The target is serine/threonine-protein phosphatase 4 regulatory subunit 3 (WH1 domain) from Tetraodon nigroviridis.

Target sequence: MTDTRRRVKVYTLNEDRQWDDRGTGHVSSGYVERFKGTSLLVRAESDGSLLLESKINPNTAYQKQQDTLIVWSEAENYDLALSFQEKAGCDEIWEKICQV

Starting antibody Fv, numbered sequentially along each chain (H: is heavy, L: is light, and target residues have no prefix): VH: QVQLVQSGAEVKKPGASVKVSCKGSGYTFTNYGMHWVRQAPGQRLEWIGEILPGSGKTYYNQKFKGRVTLTVDISASTAYMELSSLRSEDTAVYYCARPRTELSYSADLEVWGQGTLVTVSS VL: DVVMTQSPLSLPVTPGEPASISCRSSQSLLKPPLDYGLNWYLQKPGQSPQLLIYGASNRASGVPDRFSGSGSGTDFTLKISRVEAEDVGVYYCMQYLQLPLTFGQGTKVEIK

The predicted pose of the binder on its target:
Amino acid sequence: MTDTRRRVKVYTLNEDRQWDDRGTGHVSSGYVERFKGTSLLVRAESDGSLLLESKINPNTAYQKQQDTLIVWSEAENYDLALSFQEKAGCDEIWEKICQV
Amino acid sequence: QVQLVQSGAEVKKPGASVKVSCKGSGYTFTNYGMHWVRQAPGQRLEWIGEILPGSGKTYYNQKFKGRVTLTVDISASTAYMELSSLRSEDTAVYYCARPRTELSYSADLEVWGQGTLVTVSS
Amino acid sequence: DVVMTQSPLSLPVTPGEPASISCRSSQSLLKPPLDYGLNWYLQKPGQSPQLLIYGASNRASGVPDRFSGSGSGTDFTLKISRVEAEDVGVYYCMQYLQLPLTFGQGTKVEIK
Repeated sequence: MTDTRRRVKVYTLNEDRQWDDRGTGHVSSGYVERFKGTSLLVRAESDGSLLLESKINPNTAYQKQQDTLIVWSEAENYDLALSFQEKAGCDEIWEKICQV
Repeated sequence: QVQLVQSGAEVKKPGASVKVSCKGSGYTFTNYGMHWVRQAPGQRLEWIGEILPGSGKTYYNQKFKGRVTLTVDISASTAYMELSSLRSEDTAVYYCARPRTELSYSADLEVWGQGTLVTVSS
Repeated sequence: DVVMTQSPLSLPVTPGEPASISCRSSQSLLKPPLDYGLNWYLQKPGQSPQLLIYGASNRASGVPDRFSGSGSGTDFTLKISRVEAEDVGVYYCMQYLQLPLTFGQGTKVEIK
């Protein structure tokens, strides 16, 4: 069984306001001790490396778009996007974000 | 209430400079970009540029590069647009505008200043 | 620069009737992962512009549901299901796919 619900492509906004494709991986949420909070993690399909480790911040304005995209600002002029293969996976992560 | 309040109307001669201020209130000034847009009489809206208050990074419409300077004073929550070497075609209402969100990829300009009329006449 | 072309440029309407405004871009406004980098603004007489629609189809806060946006690629439409007297003004589309941000010519909506 393929875990397509967690499958995402990670994008980052560069200084020229263009989206860079950082790779495809699997997203999860979980507590990360050094952040002392629930965080989003994406592990690359290609080599298991960590494409994303981001604390879910209650003051961050996350947006869900097109049923399959979650976009937020990680820092000034540094936007991140998760593009989900499936709506159900996007909805699951969205609920985790909203719970914080 | 989120507000942008601009400085008053200006009358200038050709070749002079003008500096328009835009004071933000009701929000964290450094969390949002600040855009500048102008409108000459009977003409469409025209984007001038954007400044990111945290770093001071600017983006300019090439049409104005070399004549426009965007700055901020974070302690005063105020953005400034200075336009130099004024010509009669620079006669316009100048607006500051803030995006709906802190995201940089979009420019959903939701909060607008009241506009500042700059008249350039000989 | 991305050129934005609106039609019609003048739109006299009867109150209570629908209205439709077209906006065409010189290149596709779709850029993955985004949907579309297109906003609609209304500038009422003597006022600053106000955001109506962002991302082609999302109503901004406080915008009545008689306003709707649609479209894809290079062709976008703003619809007003039942025009009211307070809807008069100039409507602008704007793209934010790339800098510089560019606006359409405007469509002046007025009661006939």

All structures and binding changes here are computed predictions, and none is confirmed by measurement.

Would binding stay the same with H:Y59S/H:T101Y/L:P33E? H:Y59 contacts E15, R17 and N77, H:T101 grazes Q63, and L:P33 sits against Y11, W19, L69 and A81. No, predicted binding falls sharply, and the start remains the parent, our best design so far. No reliable pose emerges. A charge on that largely nonpolar patch may be costly, but the swaps cannot be separated.

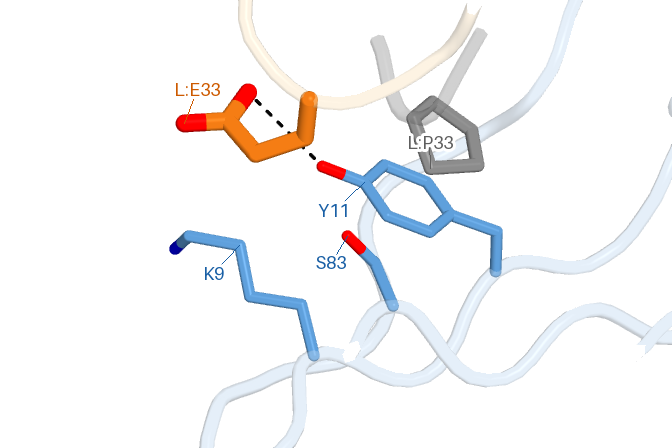
L:P33E near K9, Y11 and S83, with the old binder overlaid on the new pose, the old side chain gray, the new one orange and target residues blue. Throughout, dashed lines are the polar contacts of just the one model drawn; only those that persist from model to model count as bonds in the text.

Is H:G54N/H:L103N beneficial? The backbone of H:G54 hydrogen-bonds to E76, while H:L103, in CDR-H3, rests on Q63, V71, W72, S73 and D79. No, it is predicted to be very detrimental. The complex cannot be placed with confidence, possibly because polar asparagine is a poor substitute for leucine's greasy surface.

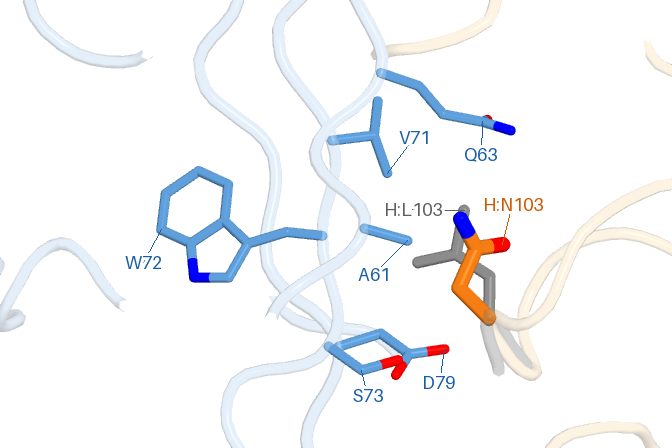
H:L103N among Q63, V71, W72, S73 and D79.

Up, down or flat: what does L:K31Q do, replacing a CDR-L1 lysine that hydrogen-bonds to Q18? Flat, by prediction, so the parent stays. Glutamine only brushes W19, suggesting that the lysine's bond is dispensable.

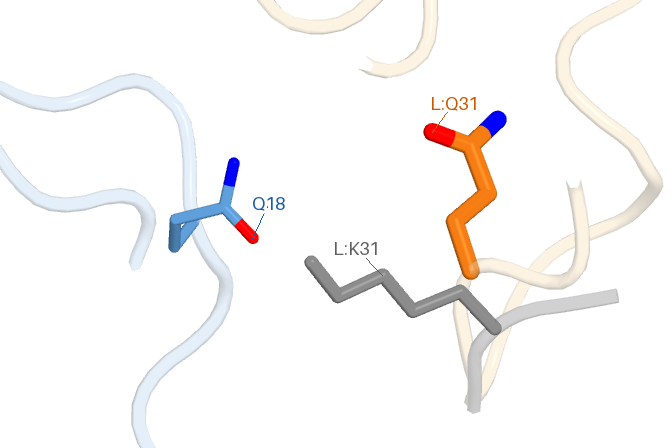
L:K31Q beside Q18.

If H:S104G were the only change, would binding hold? This serine lies against R17, bonds through its backbone to R17 and D79, and bonds to the backbone of N77. No, modelled binding drops steeply, leaving no dependable pose. Glycine could in principle make the same backbone bonds, but its flexibility may unsettle the loop that presents them.

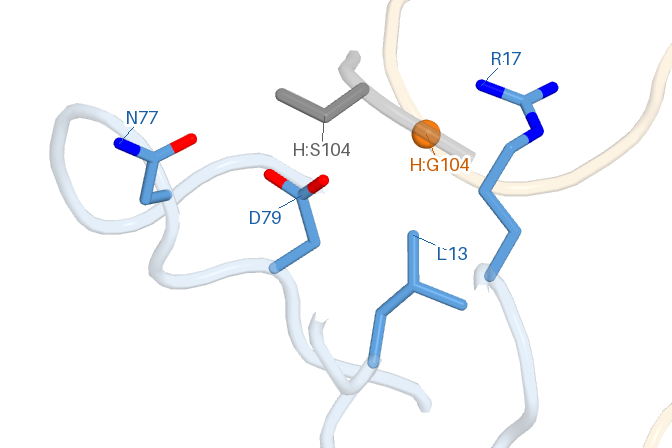
H:S104G with L13, R17, N77 and D79.

Does H:G54Y/H:Y105N/L:D35S help? H:G54 bonds to E76 and L:D35 touches Q66, while H:Y105 lies against L13, W19 and V71 and bonds to Q65 and D79. No, it is predicted to hurt. H:Y54 keeps the backbone bond and L:S35 adds a bond to Q66, but H:N105 loses V71 and Q65. The missing aromatic ring is the likeliest cause, though this step does not isolate it.

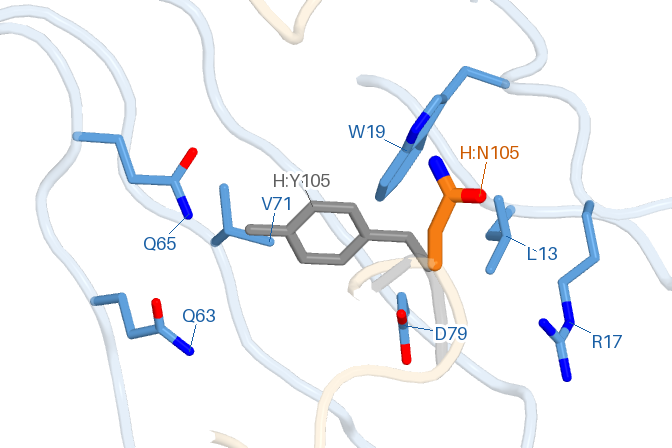
H:Y105N among L13, W19, Q65, V71 and D79.

Which way does L:P32L/L:L34G/L:L99F move binding? L:P32 skims Y11 and W19, L:L34 leans on W19, and L:L99, in CDR-L3, has no lasting contact. Up, in the prediction, and this becomes the parent. L:L32 covers Y11, W19 and L69, taking over the last two from L:P33, while L:G34 just reaches Q66. L:F99 settles against R17, and the Q18 bond passes from L:K31 to the backbone of L:L97. Better coverage of the hydrophobic patch plausibly contributes, but the credit belongs to the trio.

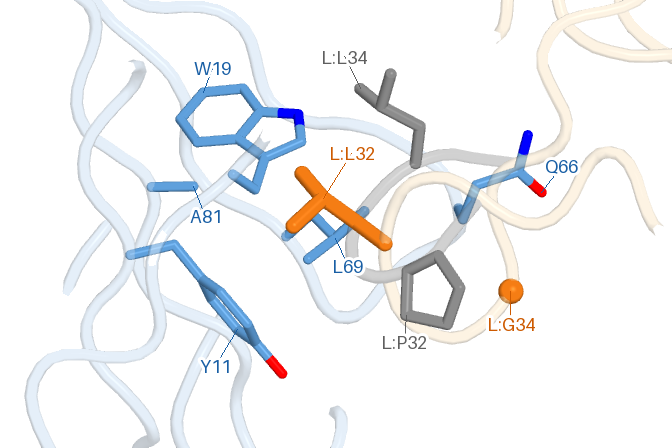
L:P32L and L:L34G with Y11, W19, Q66, L69 and A81.

Would binding be unchanged by H:Y59E/H:S104R? H:Y59 bonds to E15 and N77, and H:S104 to R17, N77 and D79. No, it is expected to decrease. H:E59 loses steady contact. H:R104 keeps those three partners and reaches L13, but H:L52 and H:G54 let go of the loop around E76. Either the lost tyrosine or the bulky arginine could be loosening CDR-H2.

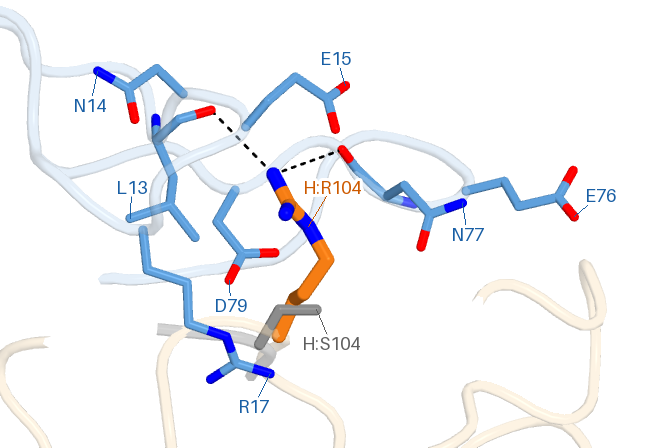
H:S104R near L13, R17, E76, N77 and D79.

Can L:P33H be called an improvement, given that this proline now touches Y11 and S83? No, it is predicted to be much worse, with no trustworthy pose. Proline may hold CDR-L1 in shape, or histidine may simply fit poorly here.

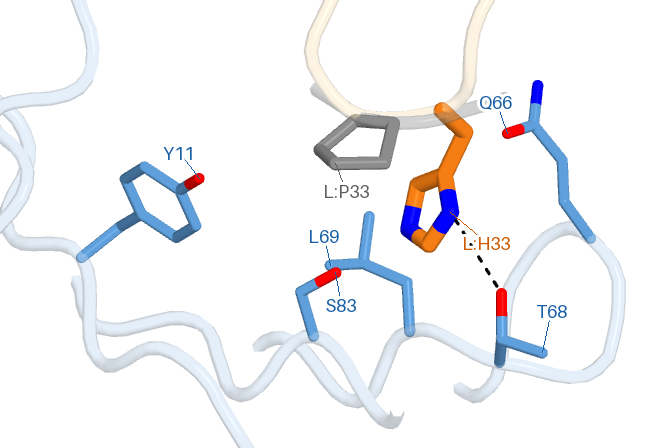
L:P33H near Y11, Q66, L69 and S83.

Up, down or flat for H:G54R/L:L32Y/L:Q98L? H:G54 bonds to E76, L:L32 covers Y11, W19 and L69, and L:Q98 grazes Q18. Far down, as computed. Tyrosine may be too large for the leucine's niche, but with three swaps and no clear pose, that is a guess.

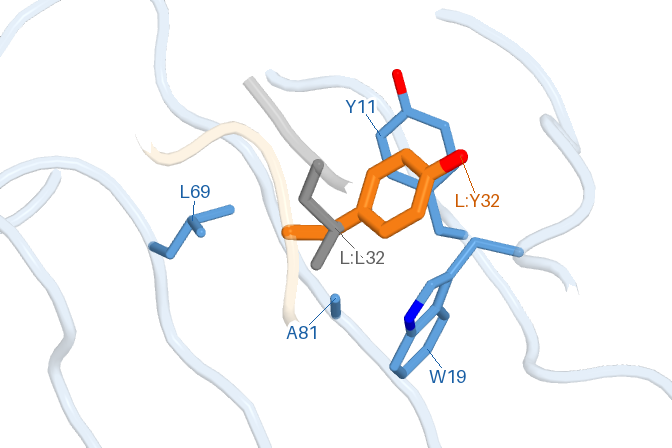
L:L32Y with Y11, W19, L69 and A81.

Would H:K57T/H:L103E leave binding as it is? H:K57 forms a salt bridge with E15, and H:L103 fills the site around V71, W72 and D79. No, predicted binding falls heavily and the pose becomes uncertain. A glutamate beside V71 and acidic D79 looks unfavorable, although the lost bridge could also contribute.

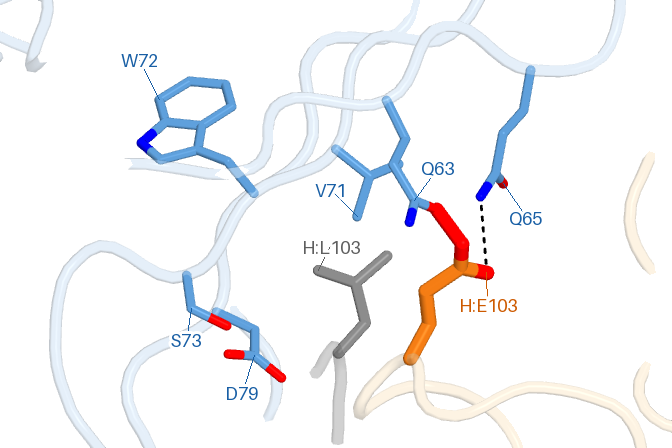
H:L103E among Q63, V71, W72, S73 and D79.

Is there a benefit in H:S104A/L:K31Y/L:F99L? H:S104 bonds to R17, N77 and D79, L:K31 skims R17 and W19, and L:F99 presses on R17. No, it is predicted to be inconsequential and is not kept. H:A104 preserves the backbone bonds to R17 and D79, so the serine hydroxyl seems optional. L:Y31 engages R17 and W19, perhaps offsetting the fainter R17 contact of L:L99.

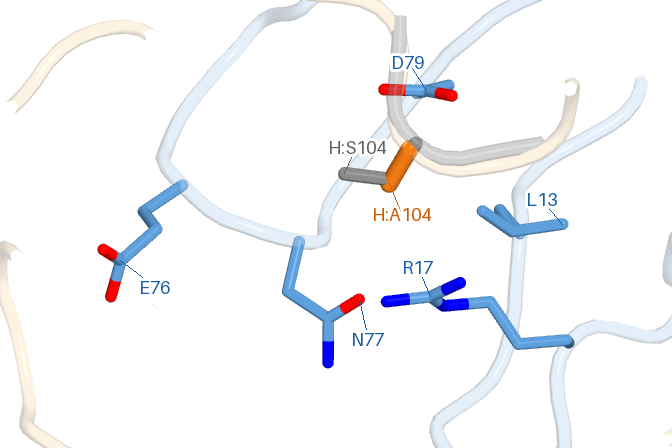
H:S104A with L13, R17, N77 and D79.

Does binding go up, go down or stay flat with H:E50G, at a CDR-H2 glutamate that pairs with R17? It is predicted to go far down, and no convincing pose remains. This lone swap removes the arginine's charge partner, suggesting that the salt bridge is an anchor, though glycine might also destabilize the antibody locally.

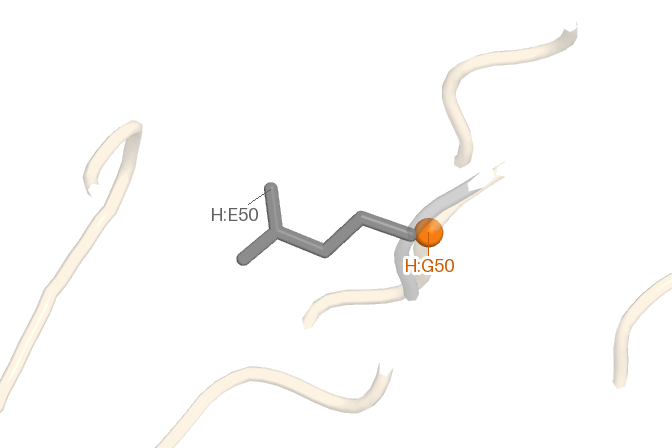
H:E50G, with the old binder overlaid on the new pose and no target residue close enough to draw.

If L:L97Y were the only difference, would binding stay put? The leucine bonds to Q18 through its backbone. No, predicted binding rises slightly, making this the parent. Tyrosine keeps the same bond, while L:K31 gains contacts with R17 and W19. The effect may be indirect, since the tyrosine's own contacts do not explain it.

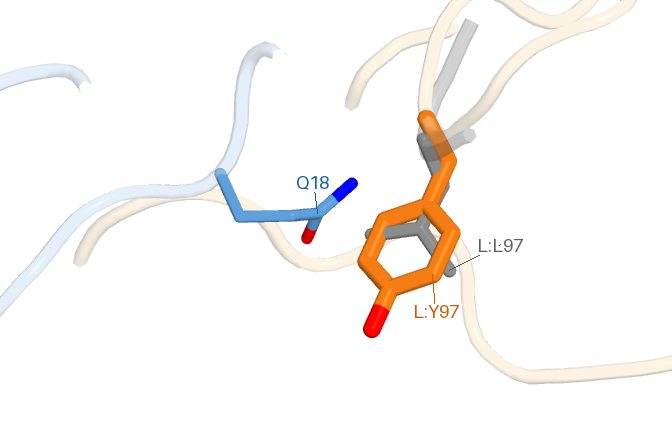
L:L97Y beside Q18.

Does H:E102P/L:L32I improve engagement? H:E102 has no steady partner, and L:L32 sits on Y11, W19 and L69. No, it makes little predicted difference, and the parent stands. H:P102 brushes A61, and L:I32 covers the same residues as leucine, which suggests that either branched hydrophobe suits this patch.

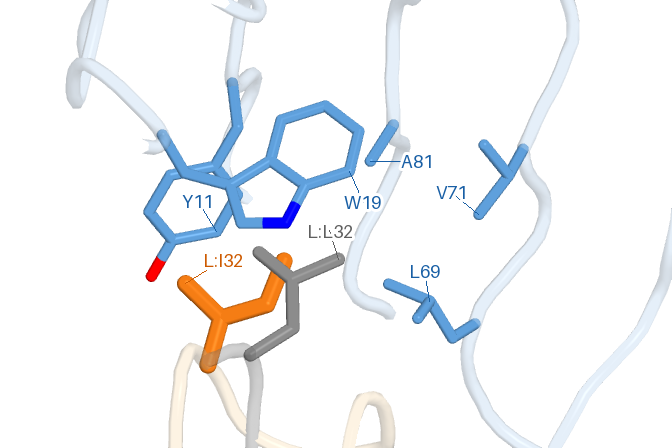
L:L32I with Y11, W19, L69, V71 and A81.

Up, down or flat with H:G54R/L:K31V? H:G54 has its backbone bond to E76, while L:K31 bonds to the backbone of R17 and touches W19. Up, by prediction, and both swaps are carried forward. H:R54 keeps the bond and also lies against E76, where its positive charge should be welcome. L:V31 only grazes W19, L:L32 reaches A81, and the bridge from H:K57 to E15 disappears. Either swap could drive the gain, but the earlier drop with H:G54R now seems more likely to reflect its companions.

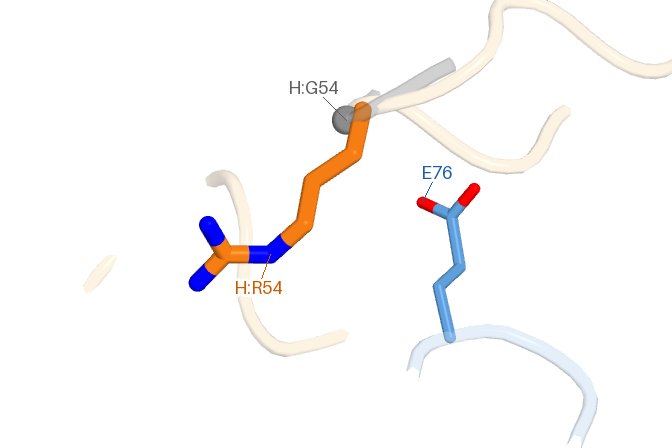
H:G54R beside E76.

Would binding remain the same after H:S104A/H:D108G/L:V31L? H:S104 bonds to R17, N77 and D79, H:D108 has no regular contact, and L:V31 skims W19. Yes, modelled binding is about level, so the parent is retained. Alanine again keeps the backbone bonds, which appear to be what matters there. H:G108 stays uninvolved, and L:L31 meets W19 more fully without a net gain.

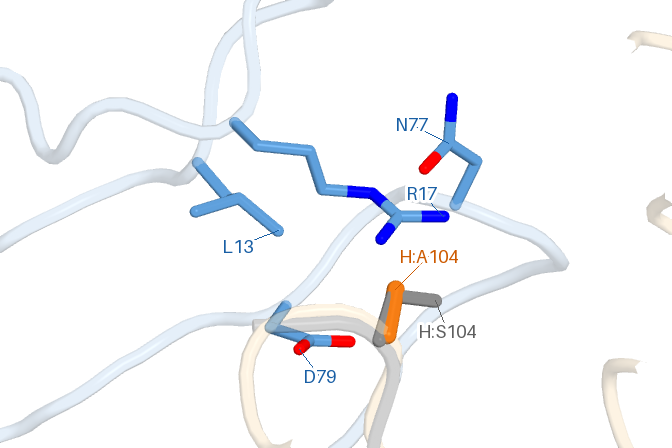
H:S104A near L13, R17, N77 and D79.

Is H:L103S a useful swap for the leucine resting on Q63, V71, W72 and D79? No, it is predicted to be strongly detrimental. Serine bonds to D79 but gives up the packing, and H:Y105 loses Q65 and V71. This step isolates the position, and it suggests that a hydrogen bond cannot replace nonpolar bulk here.

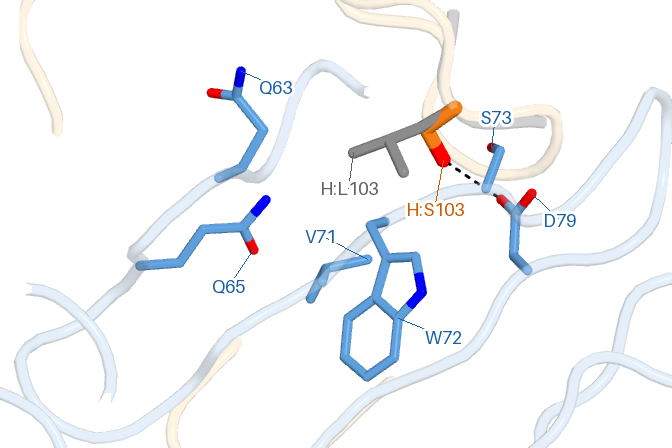
H:L103S among Q63, Q65, V71, W72 and D79.

Which way does H:S55H take binding, when the serine bonds to E76 through both backbone and side chain? The prediction is flat, and the swap is not kept. Histidine makes both kinds of bond, which probably explains the tie.

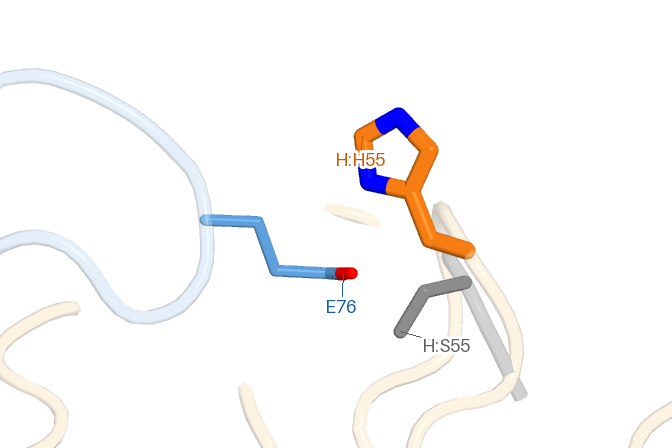
H:S55H beside E76.

The best design overall carries H:G54R/L:K31V/L:P32L/L:L34G/L:L97Y/L:L99F. It has a confidently modelled interface and is predicted to bind far better than the start.

Final sequence: VH: QVQLVQSGAEVKKPGASVKVSCKGSGYTFTNYGMHWVRQAPGQRLEWIGEILPRSGKTYYNQKFKGRVTLTVDISASTAYMELSSLRSEDTAVYYCARPRTELSYSADLEVWGQGTLVTVSS VL: DVVMTQSPLSLPVTPGEPASISCRSSQSLLVLPGDYGLNWYLQKPGQSPQLLIYGASNRASGVPDRFSGSGSGTDFTLKISRVEAEDVGVYYCMQYYQFPLTFGQGTKVEIK

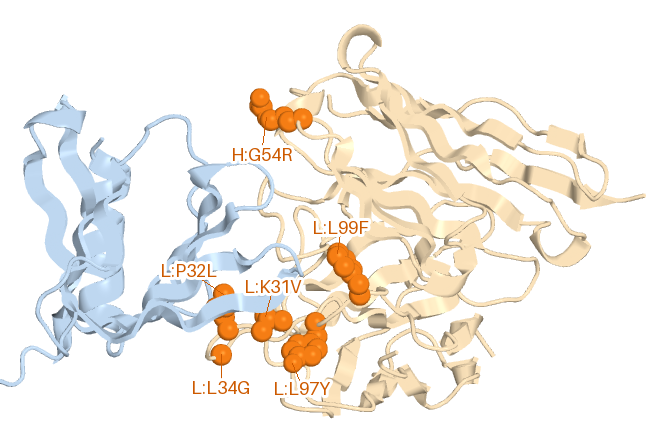
The whole final complex, with the target pale blue, the binder pale orange and side chains that differ from the start as orange spheres.

The predictions favor a CDR-H3 with hydrophobic leucine at H:103, against V71 and W72, and probably an aromatic ring at H:105, against L13, W19 and V71. Between them, H:104 does best with a small residue, serine or alanine, whose backbone bonds to R17 and D79. In CDR-H2, they favor glutamate at H:50 to pair with R17, and hydrogen bonds to E76 from H:54 and H:55. Arginine at H:54 and tyrosine at H:59 also look useful, though both were tested only in combinations.

On the light chain, the favored arrangement is a branched hydrophobe at L:32 over Y11, W19 and L69, followed by proline at L:33. Tyrosine at L:97 adds a little, phenylalanine at L:99 may help cover R17, and L:31 accepts varied side chains.

The clearest things to avoid are polar residues at H:103, glycine at H:50 or H:104, and histidine at L:33. Combined swaps also cast doubt on glutamate at L:33, tyrosine at L:32, arginine at H:104 and asparagine at H:105.